# Reading a minibinder interface on a DNA methylase

Target, a DNA methylase: MSSGKGMGGHQSHASRTTTWLTPPAILRALGDFDLDPCGYPGWPTATRMICLPDDGLAADWAGRVWLNPPYGLAQWAWLAKLAAHGHGTALIFARTETRGFVNEVWGKADALFFLHGRIHFHRPGGERAQANAGAPSVLVAYGPQDVAVLAECSLAGTFIQLNRARRAAA

Starting minibinder, 71 residues: MKKKLIKATFTLEQIIYSDGGITIEKSQITLLFTDKADLKEIVDYHIEFKDRMAKRAAAKGNEFSLEIKIE

Modelled complex:
């Protein structure tokens, strides 16, 4: 229901409490990505990275996309674009009952991978910390290549394939 | 039991040569470490990425480099 996260409002969205850098172990397990449209300067995740002030949501996406979207309501526009693009993987918190998760993940994704255990992240300008803000993490795959990668990856977690046709659910 | 913070700055640079001239793209991140093993992990990660990108850049006649400053 109520998440309570990100209530500070006035502060910079990226540098305070909601920005965390993709762990290298996750990327090593998932192979190479062509585009990260929501990247952080100096933290490499894909061959092409789009970082602020450039708007990765407005850009044309090509190739295999890695998405670690901004935390909060803004993330769902990013996941909607990834779903329409149909070739990539997102890392988000597993708030599976929220409207955005229902619409963009349960309604559109091809597979999920619920990560086990503790995940330690770096924050820009800071030390390594646990990404345990009260919610587990999930990898969300769109497209058959990304499904196959999640099904066979070496990460500790639980793979779930969603075998429903997206057009059949209206 | 005094812990010393290690500050590391990672700078990535890509130089792209094209008919329209030269494009230079530079990005940078600074991180703090209390554990040398954590520092090594992130250094190795950046070097691994740089090595892949340098090969891809060279194949296209471009350049990709990494500079690490540890303080």
């Amino acid at each position: 229901m109520s998440s309570g996260k990100g209530m500070g409002g006035h502060q910079s969205h990226a540098s305070r409490t909601t920005t965390w850098l993709t762990p290298p172990a996750i990327l090593r397990a998932l192979g190479d990505f062509d585009l990260d449209p929501c990247g952080y300067p100096g933290w490499p995740t894909a061959t092409r990275m789009i970082c602020l002030p450039d708007d990765g949501l407005a850009a044309d996406w090509a190739g295999r996309v890695w998405l670690n979207p901004p935390y909060g309501l803004a993330q769902w526009a990013w996941l909607a674009k990834l779903a329409a693009h149909g070739h990539g993987t997102a890392l988000i918190f597993a708030r599976t009952e929220t409207r955005g998760f229902v619409n963009e993940v349960w309604g559109k994704a091809d597979a999920l991978f619920f990560l086990h255990g503790r995940i330690h992240f770096h924050r820009p300008g800071g030390e390594r910390a646990q990404a345990n803000a009260g919610a587990p993490s999930v990898l969300v795959a769109y497209g058959p290549q990304d499904v196959a990668v999640l099904a066979e990856c070496s990460l500790a977690g639980t793979f779930i394939q969603l075998n429903r046709a997206r057009r059949a659910a209206a | 039991m005094k812990k010393k913070l290690i500050k590391a700055t990672f700078t990535l640079e890509q130089i792209i040569y094209s008919d329209g001239g030269i494009t230079i793209e530079k990005s940078q991140i600074t991180l703090l470490f209390t554990d040398k093993a954590d520092l090594k992990e992130i250094v190795d990660y950046h070097i691994e990425f740089k090595d892949r990108m340098a090969k891809r850049a060279a194949a296209k006649g471009n350049e990709f480099s990494l500079e690490i400053k540890i303080e």

The site consisted mostly of two target loops, one running from Y40 to T47 and the other from H122 to R128, together with a helix bearing target P24, L27 and R28. The binder laid its second strand along target G125 and G126, making backbone hydrogen bonds, and set its first helix against target P24, W43 and P44. Below, residues belong to the binder unless assigned to the target.

Nothing was tested at the bench: all structures and effects on binding were computed. Each mutant was built on, and compared with, the current lead, meaning the best design up to that point.

## 1. G20A

G20A was predicted to be neutral for binding, and the starting design remained the current lead. Position 20 lay in a loop where neither glycine nor alanine made lasting contact with the target.

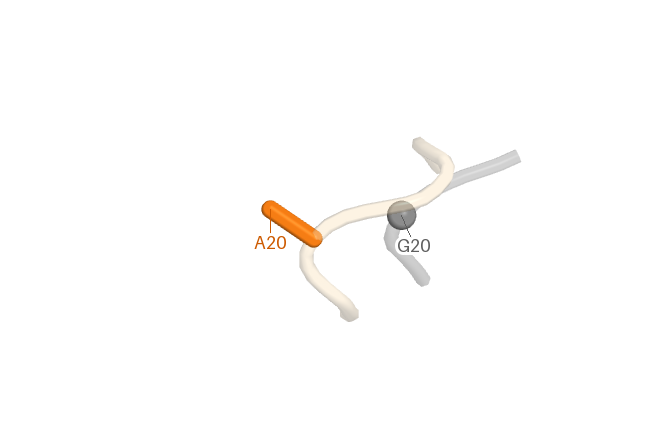
G20A, with the old residue gray and the new one orange; target residues, blue in close-ups, were too distant to draw here. Here and below, any dashes link polar atoms that lie close in one sampled model; a bond that most other predictions lack is treated as absent in the text.

## 2. L31F and Y45V

Together, L31F and Y45V probably impaired binding severely, and the mutant was discarded. L31, on the second strand, had rested against target W43 and H122. Y45, on the helix, had covered target P24, L27, W43 and P44 and hydrogen-bonded to the backbone of that last proline.

The mutant could not be placed reliably on the target. Phenylalanine may have crowded one spot, or valine, a poor helix former, may have unsettled the other, but the effects could not be separated.

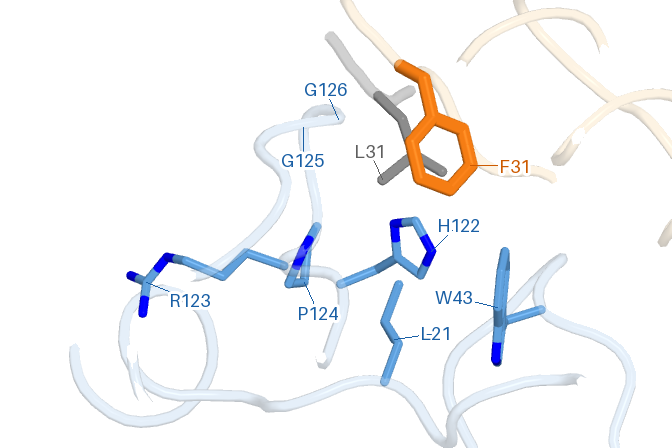
L31F beside target L21, W43 and the loop from H122 to G126.

## 3. D38E

The likely effect of D38E was that binding got weaker, so aspartate stayed. On the helix, D38 had formed a salt bridge with target R128, whereas glutamate hydrogen-bonded to target H122. The charge was unchanged, which suggested that the extra methylene carried the carboxylate away from its better partner.

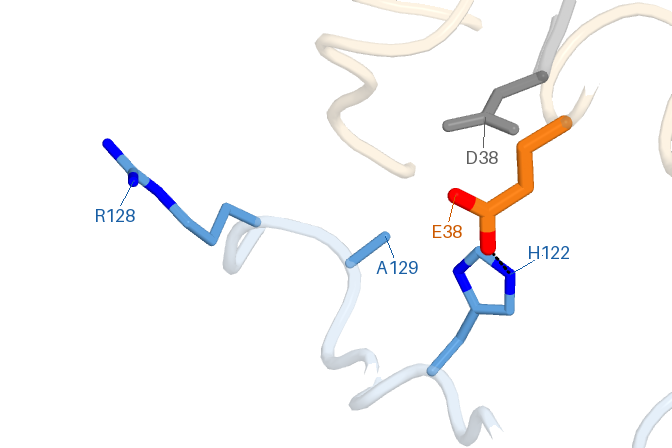
D38E with target H122, R128 and A129.

## 4. F49Y

F49Y was computed to be favorable for binding, and this mutant became the current lead. The helix residue F49 had leaned on target P44 and A46. Tyrosine kept the proline contact and formed a hydrogen bond to the backbone of target A46. Loops often leave backbone polar groups available, and the added hydroxyl plausibly helped by satisfying one.

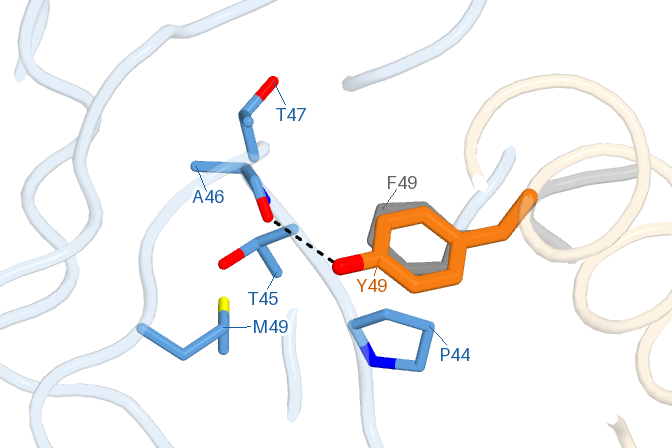
F49Y near target P44, A46 and T47.

## 5. T23K and Y45F

T23K with Y45F probably improved binding, according to the prediction, and both entered the current lead. Position 23, on the second strand, had no persistent target contact before or after. At position 45, removing the hydroxyl cost the hydrogen bond to the backbone of target P44, but the ring stayed against target P24, L27 and P44 and regained contact with target W43. A hydrogen bond between D38 and target H122 also disappeared.

Better nonpolar packing was a reasonable explanation, although neither mutation was tried alone.

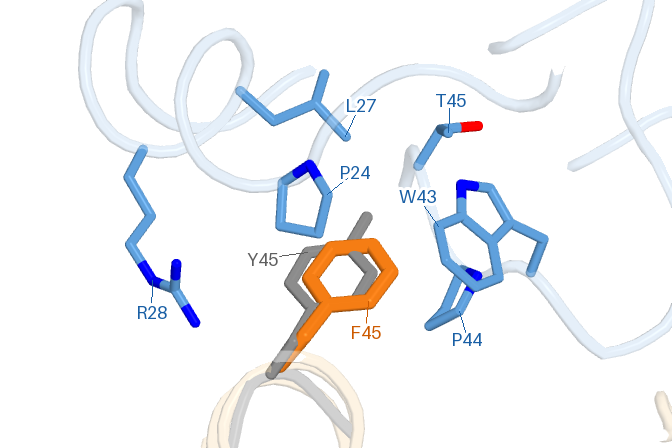
Y45F among target P24, L27, W43 and P44.

## 6. L31I

The likely effect of L31I was that binding got neither stronger nor weaker, and leucine was retained. Leucine touched target W43 in the current lead, while isoleucine also reached target H122. Elsewhere, I29 picked up target P124 and E41 lost its salt bridge to target R128. Either isomer seemed to suit this aromatic surface.

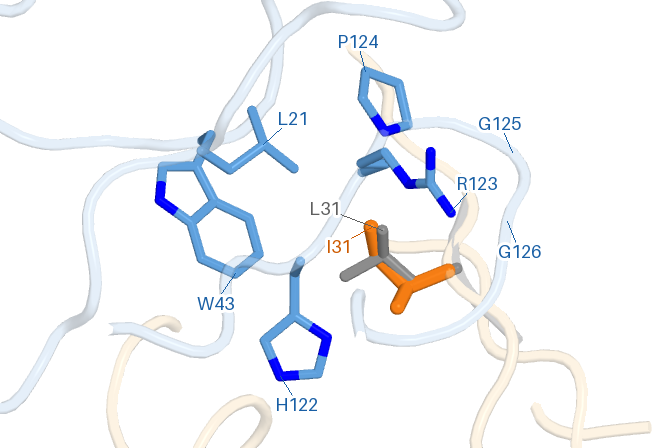
L31I facing target W43, H122 and P124.

## 7. L31Q and L32K

L31Q with L32K was predicted to be unfavorable for binding and was dropped. Glutamine still touched target W43, and added contact with target G126 and a hydrogen bond to the backbone of target R123. Lysine gave up the packing of L32 against target G126 and E127, and its backbone hydrogen bond moved from target G126 to G125.

T30 lost its own backbone bond to target G125, while L5 and I29 parted from target E127 and L21, respectively. The polar pair appeared to have shifted the way the strand paired with the loop.

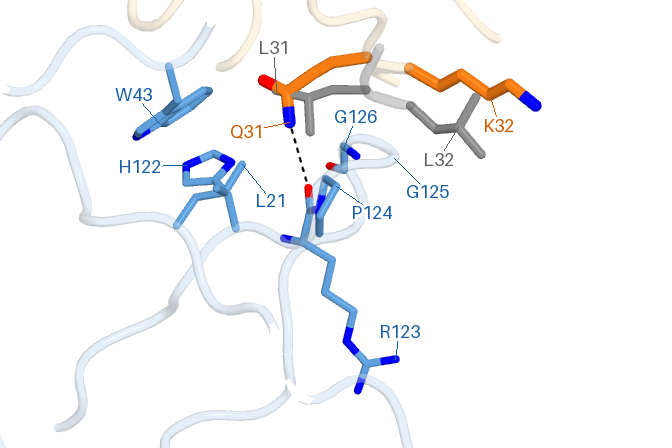
L31Q and L32K alongside target W43, R123, G125 and G126.

## 8. I42L

I42L probably impaired binding a great deal and was not kept. Both isomers sat on the helix against target P24 and W43, so the immediate contacts did not explain the result. However, H46 lost contact with target W43, and L5 with target E127. Leucine branches farther from the backbone, and bulk at that distance may have nudged the binder out of position.

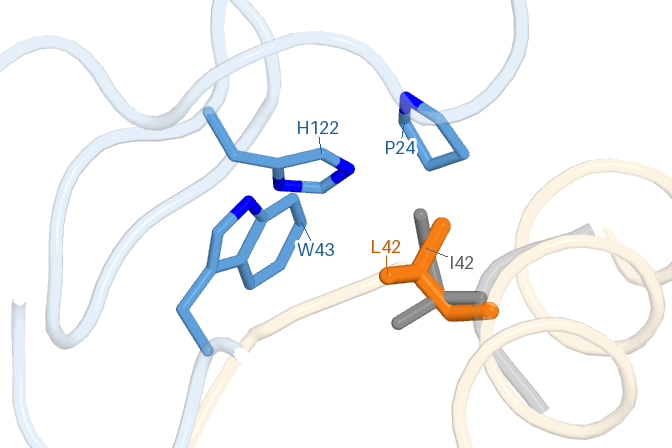
I42L next to target P24, W43 and H122.

## 9. E48A and M53F

The expected effect of E48A with M53F was much weaker binding, so the current lead stood. Both positions lay on the helix. Alanine removed the salt bridge to target R28, and phenylalanine only grazed target T47, where methionine had packed. Y49 also lost its bond to the backbone of target A46, although R56 gained one to target T47. The missing charge, the rigid ring or both could have been responsible.

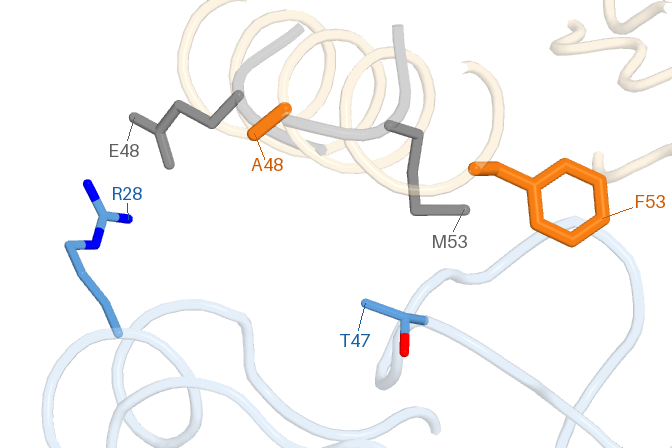
E48A and M53F with target R28 and T47.

## 10. L32M and M53I

L32M with M53I was modelled as unfavorable for binding, and neither was carried forward. Isoleucine preserved the contact with target T47. Methionine at position 32 merely brushed target G125 to E127 and lacked the backbone bond to target G126, while L5 lost target E127. R56 gained a salt bridge to target D34 and a hydrogen bond to target T47, but these apparently could not offset a loosened strand.

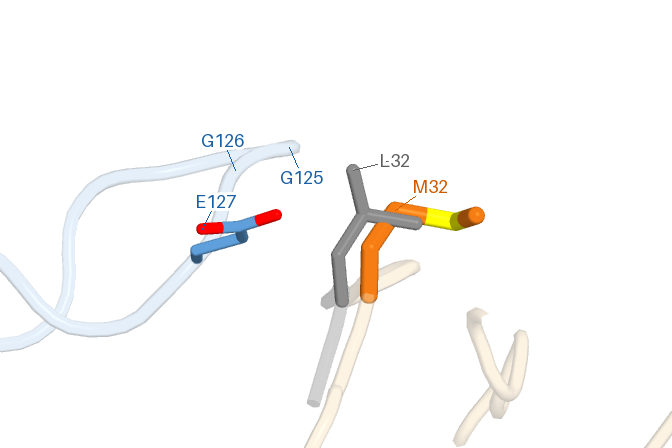
L32M along target G125, G126 and E127.

## 11. F45Q

F45Q probably made no difference to binding, and phenylalanine stayed. Glutamine kept target P24 and P44, lost target L27 and W43, and restored the hydrogen bond to the backbone of target P44. L12 also left that proline, and E48 lost its salt bridge to target R28. A polar bond may have compensated for reduced packing; an aromatic ring was evidently not essential here.

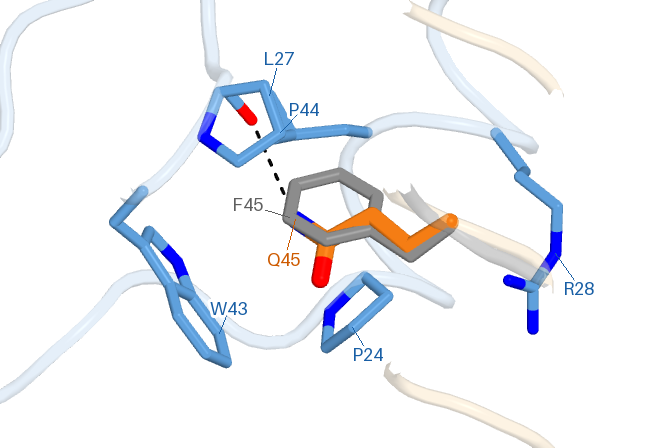
F45Q with target P24, L27, R28, W43 and P44.

## 12. H46A

The likely effect of H46A was that binding got far weaker, and it was rejected. From the helix, histidine had hydrogen-bonded to the backbone of target G42 while lying against target W43 and P44. With alanine, no dependable bound arrangement emerged. A methyl group offers neither the polar nitrogens nor the flat face of histidine, so the mutation presumably removed an anchor.

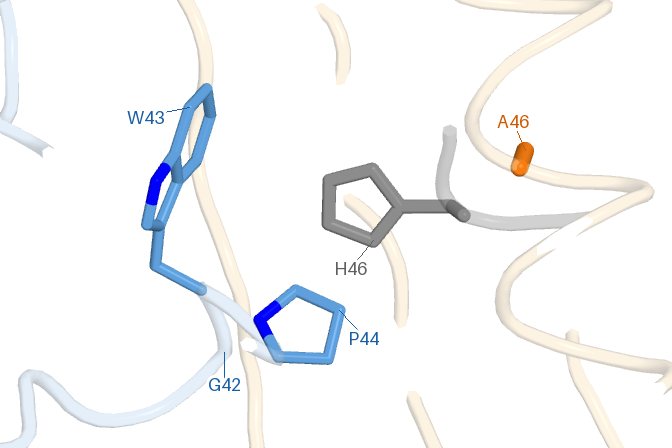
H46A, overlaid on the earlier design's pose, with target G42, W43 and P44.

## 13. R56K

R56K was computed to be neutral for binding and was not adopted. Arginine and lysine both only skimmed target T47 from the helix, and the positive charge was conserved. D38 regained a hydrogen bond to target H122 without evident benefit.

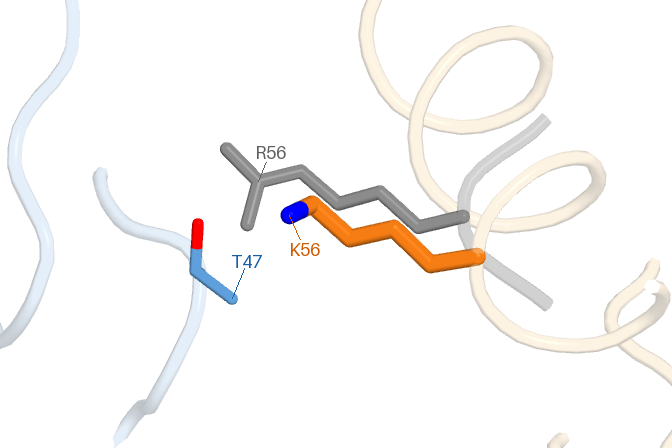
R56K near target T47.

## 14. L32Y and Y49S

L32Y with Y49S probably impaired binding, leaving the current lead unchanged. Tyrosine at position 32 lay on target G125, having lost leucine's contacts with target G126 and E127, including the backbone bond. Serine still touched target P44, but bonded to its backbone instead of that of target A46. R56 again engaged target D34 and T47. Either the disturbed strand or the loss of the ring at position 49 could have contributed.

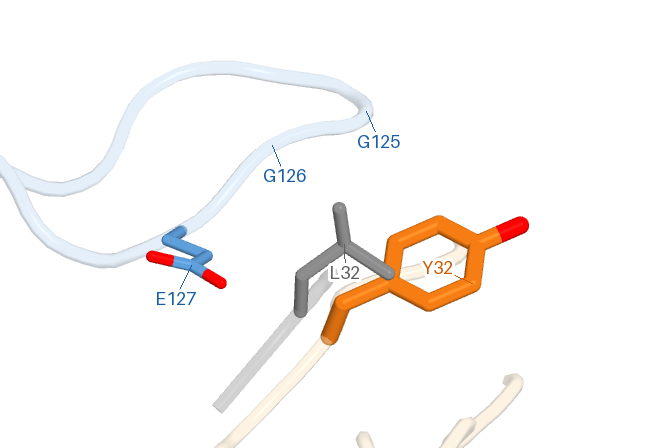
L32Y beside target G125, G126 and E127.

## 15. I42V

The predicted effect of I42V was that binding got stronger, and the mutant became the current lead. Isoleucine had touched target P24 and W43, whereas valine touched target W43 and H122. Around it, L31 gained target H122 and E41 gained target P24, while I29 lost target L21 and F33 lost target H122.

Set beside I42L, this suggested a tight space. Valine kept the branch close to the backbone but was one carbon smaller, perhaps letting the helix settle more comfortably.

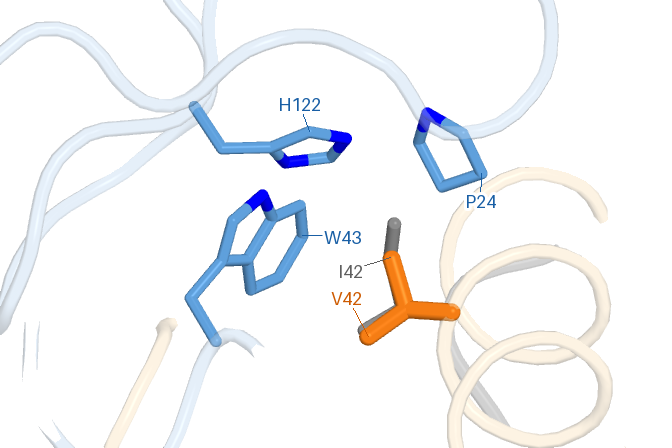
I42V with target P24, W43 and H122.

## 16. K3H

K3H was predicted to be neutral for binding, so lysine remained. In a loop near the binder's N terminus, K3 had formed a salt bridge with target E127, which histidine hardly reached. Salt bridges at the edge of an interface compete with water, and this one seemed to contribute little.

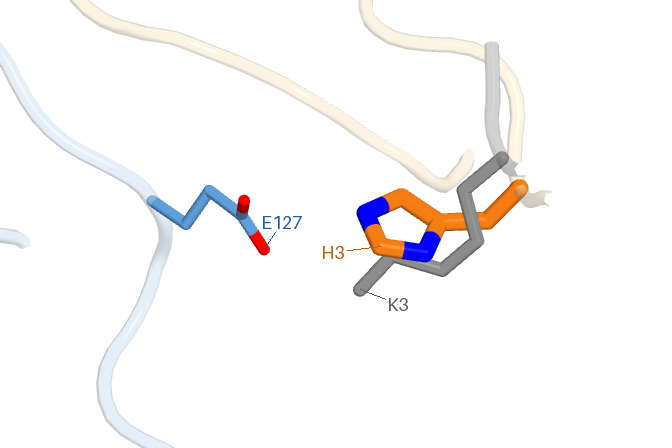
K3H near target E127.

## The resulting design

The best design overall carried F49Y, T23K, Y45F and I42V, and was predicted to bind far better than the starting minibinder.

Final sequence: MKKKLIKATFTLEQIIYSDGGIKIEKSQITLLFTDKADLKEVVDFHIEYKDRMAKRAAAKGNEFSLEIKIE

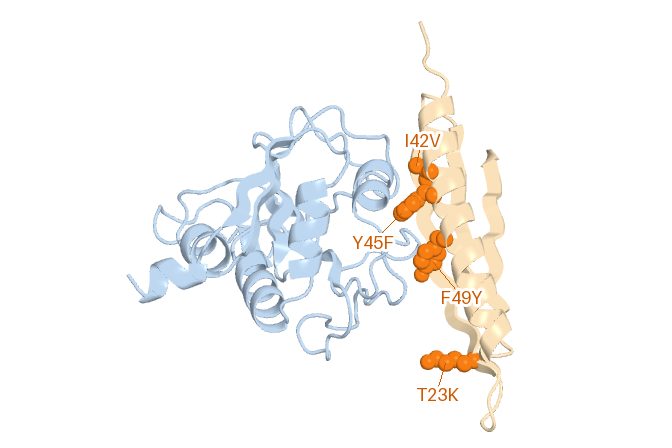
The final complex, with the target pale blue, the binder pale orange and the side chains changed from the start as orange spheres.

## What this target wants from a binder

The predictions favored a close fit around target W43 and P44. Histidine at position 46 supplied both packing and a hydrogen bond to the target backbone. Position 42 did best with small, β-branched valine, and position 49 with tyrosine, which in the final design bonded to the backbone of target A46 and T47. Position 45 accepted phenylalanine or glutamine, and position 31 leucine or isoleucine.

Along the other loop, the favored designs kept T30 and L32 paired with target G125 and G126, and the short acid D38 near target R128. Positions 3, 20 and 56 tolerated the substitutions tried.

The predictions argued against alanine at 46, leucine at 42 and glutamate at 38. They also disfavored L31F with Y45V, E48A with M53F, and every mutant that replaced L32, although those warnings applied to pairs of mutations and could not be assigned to either member alone.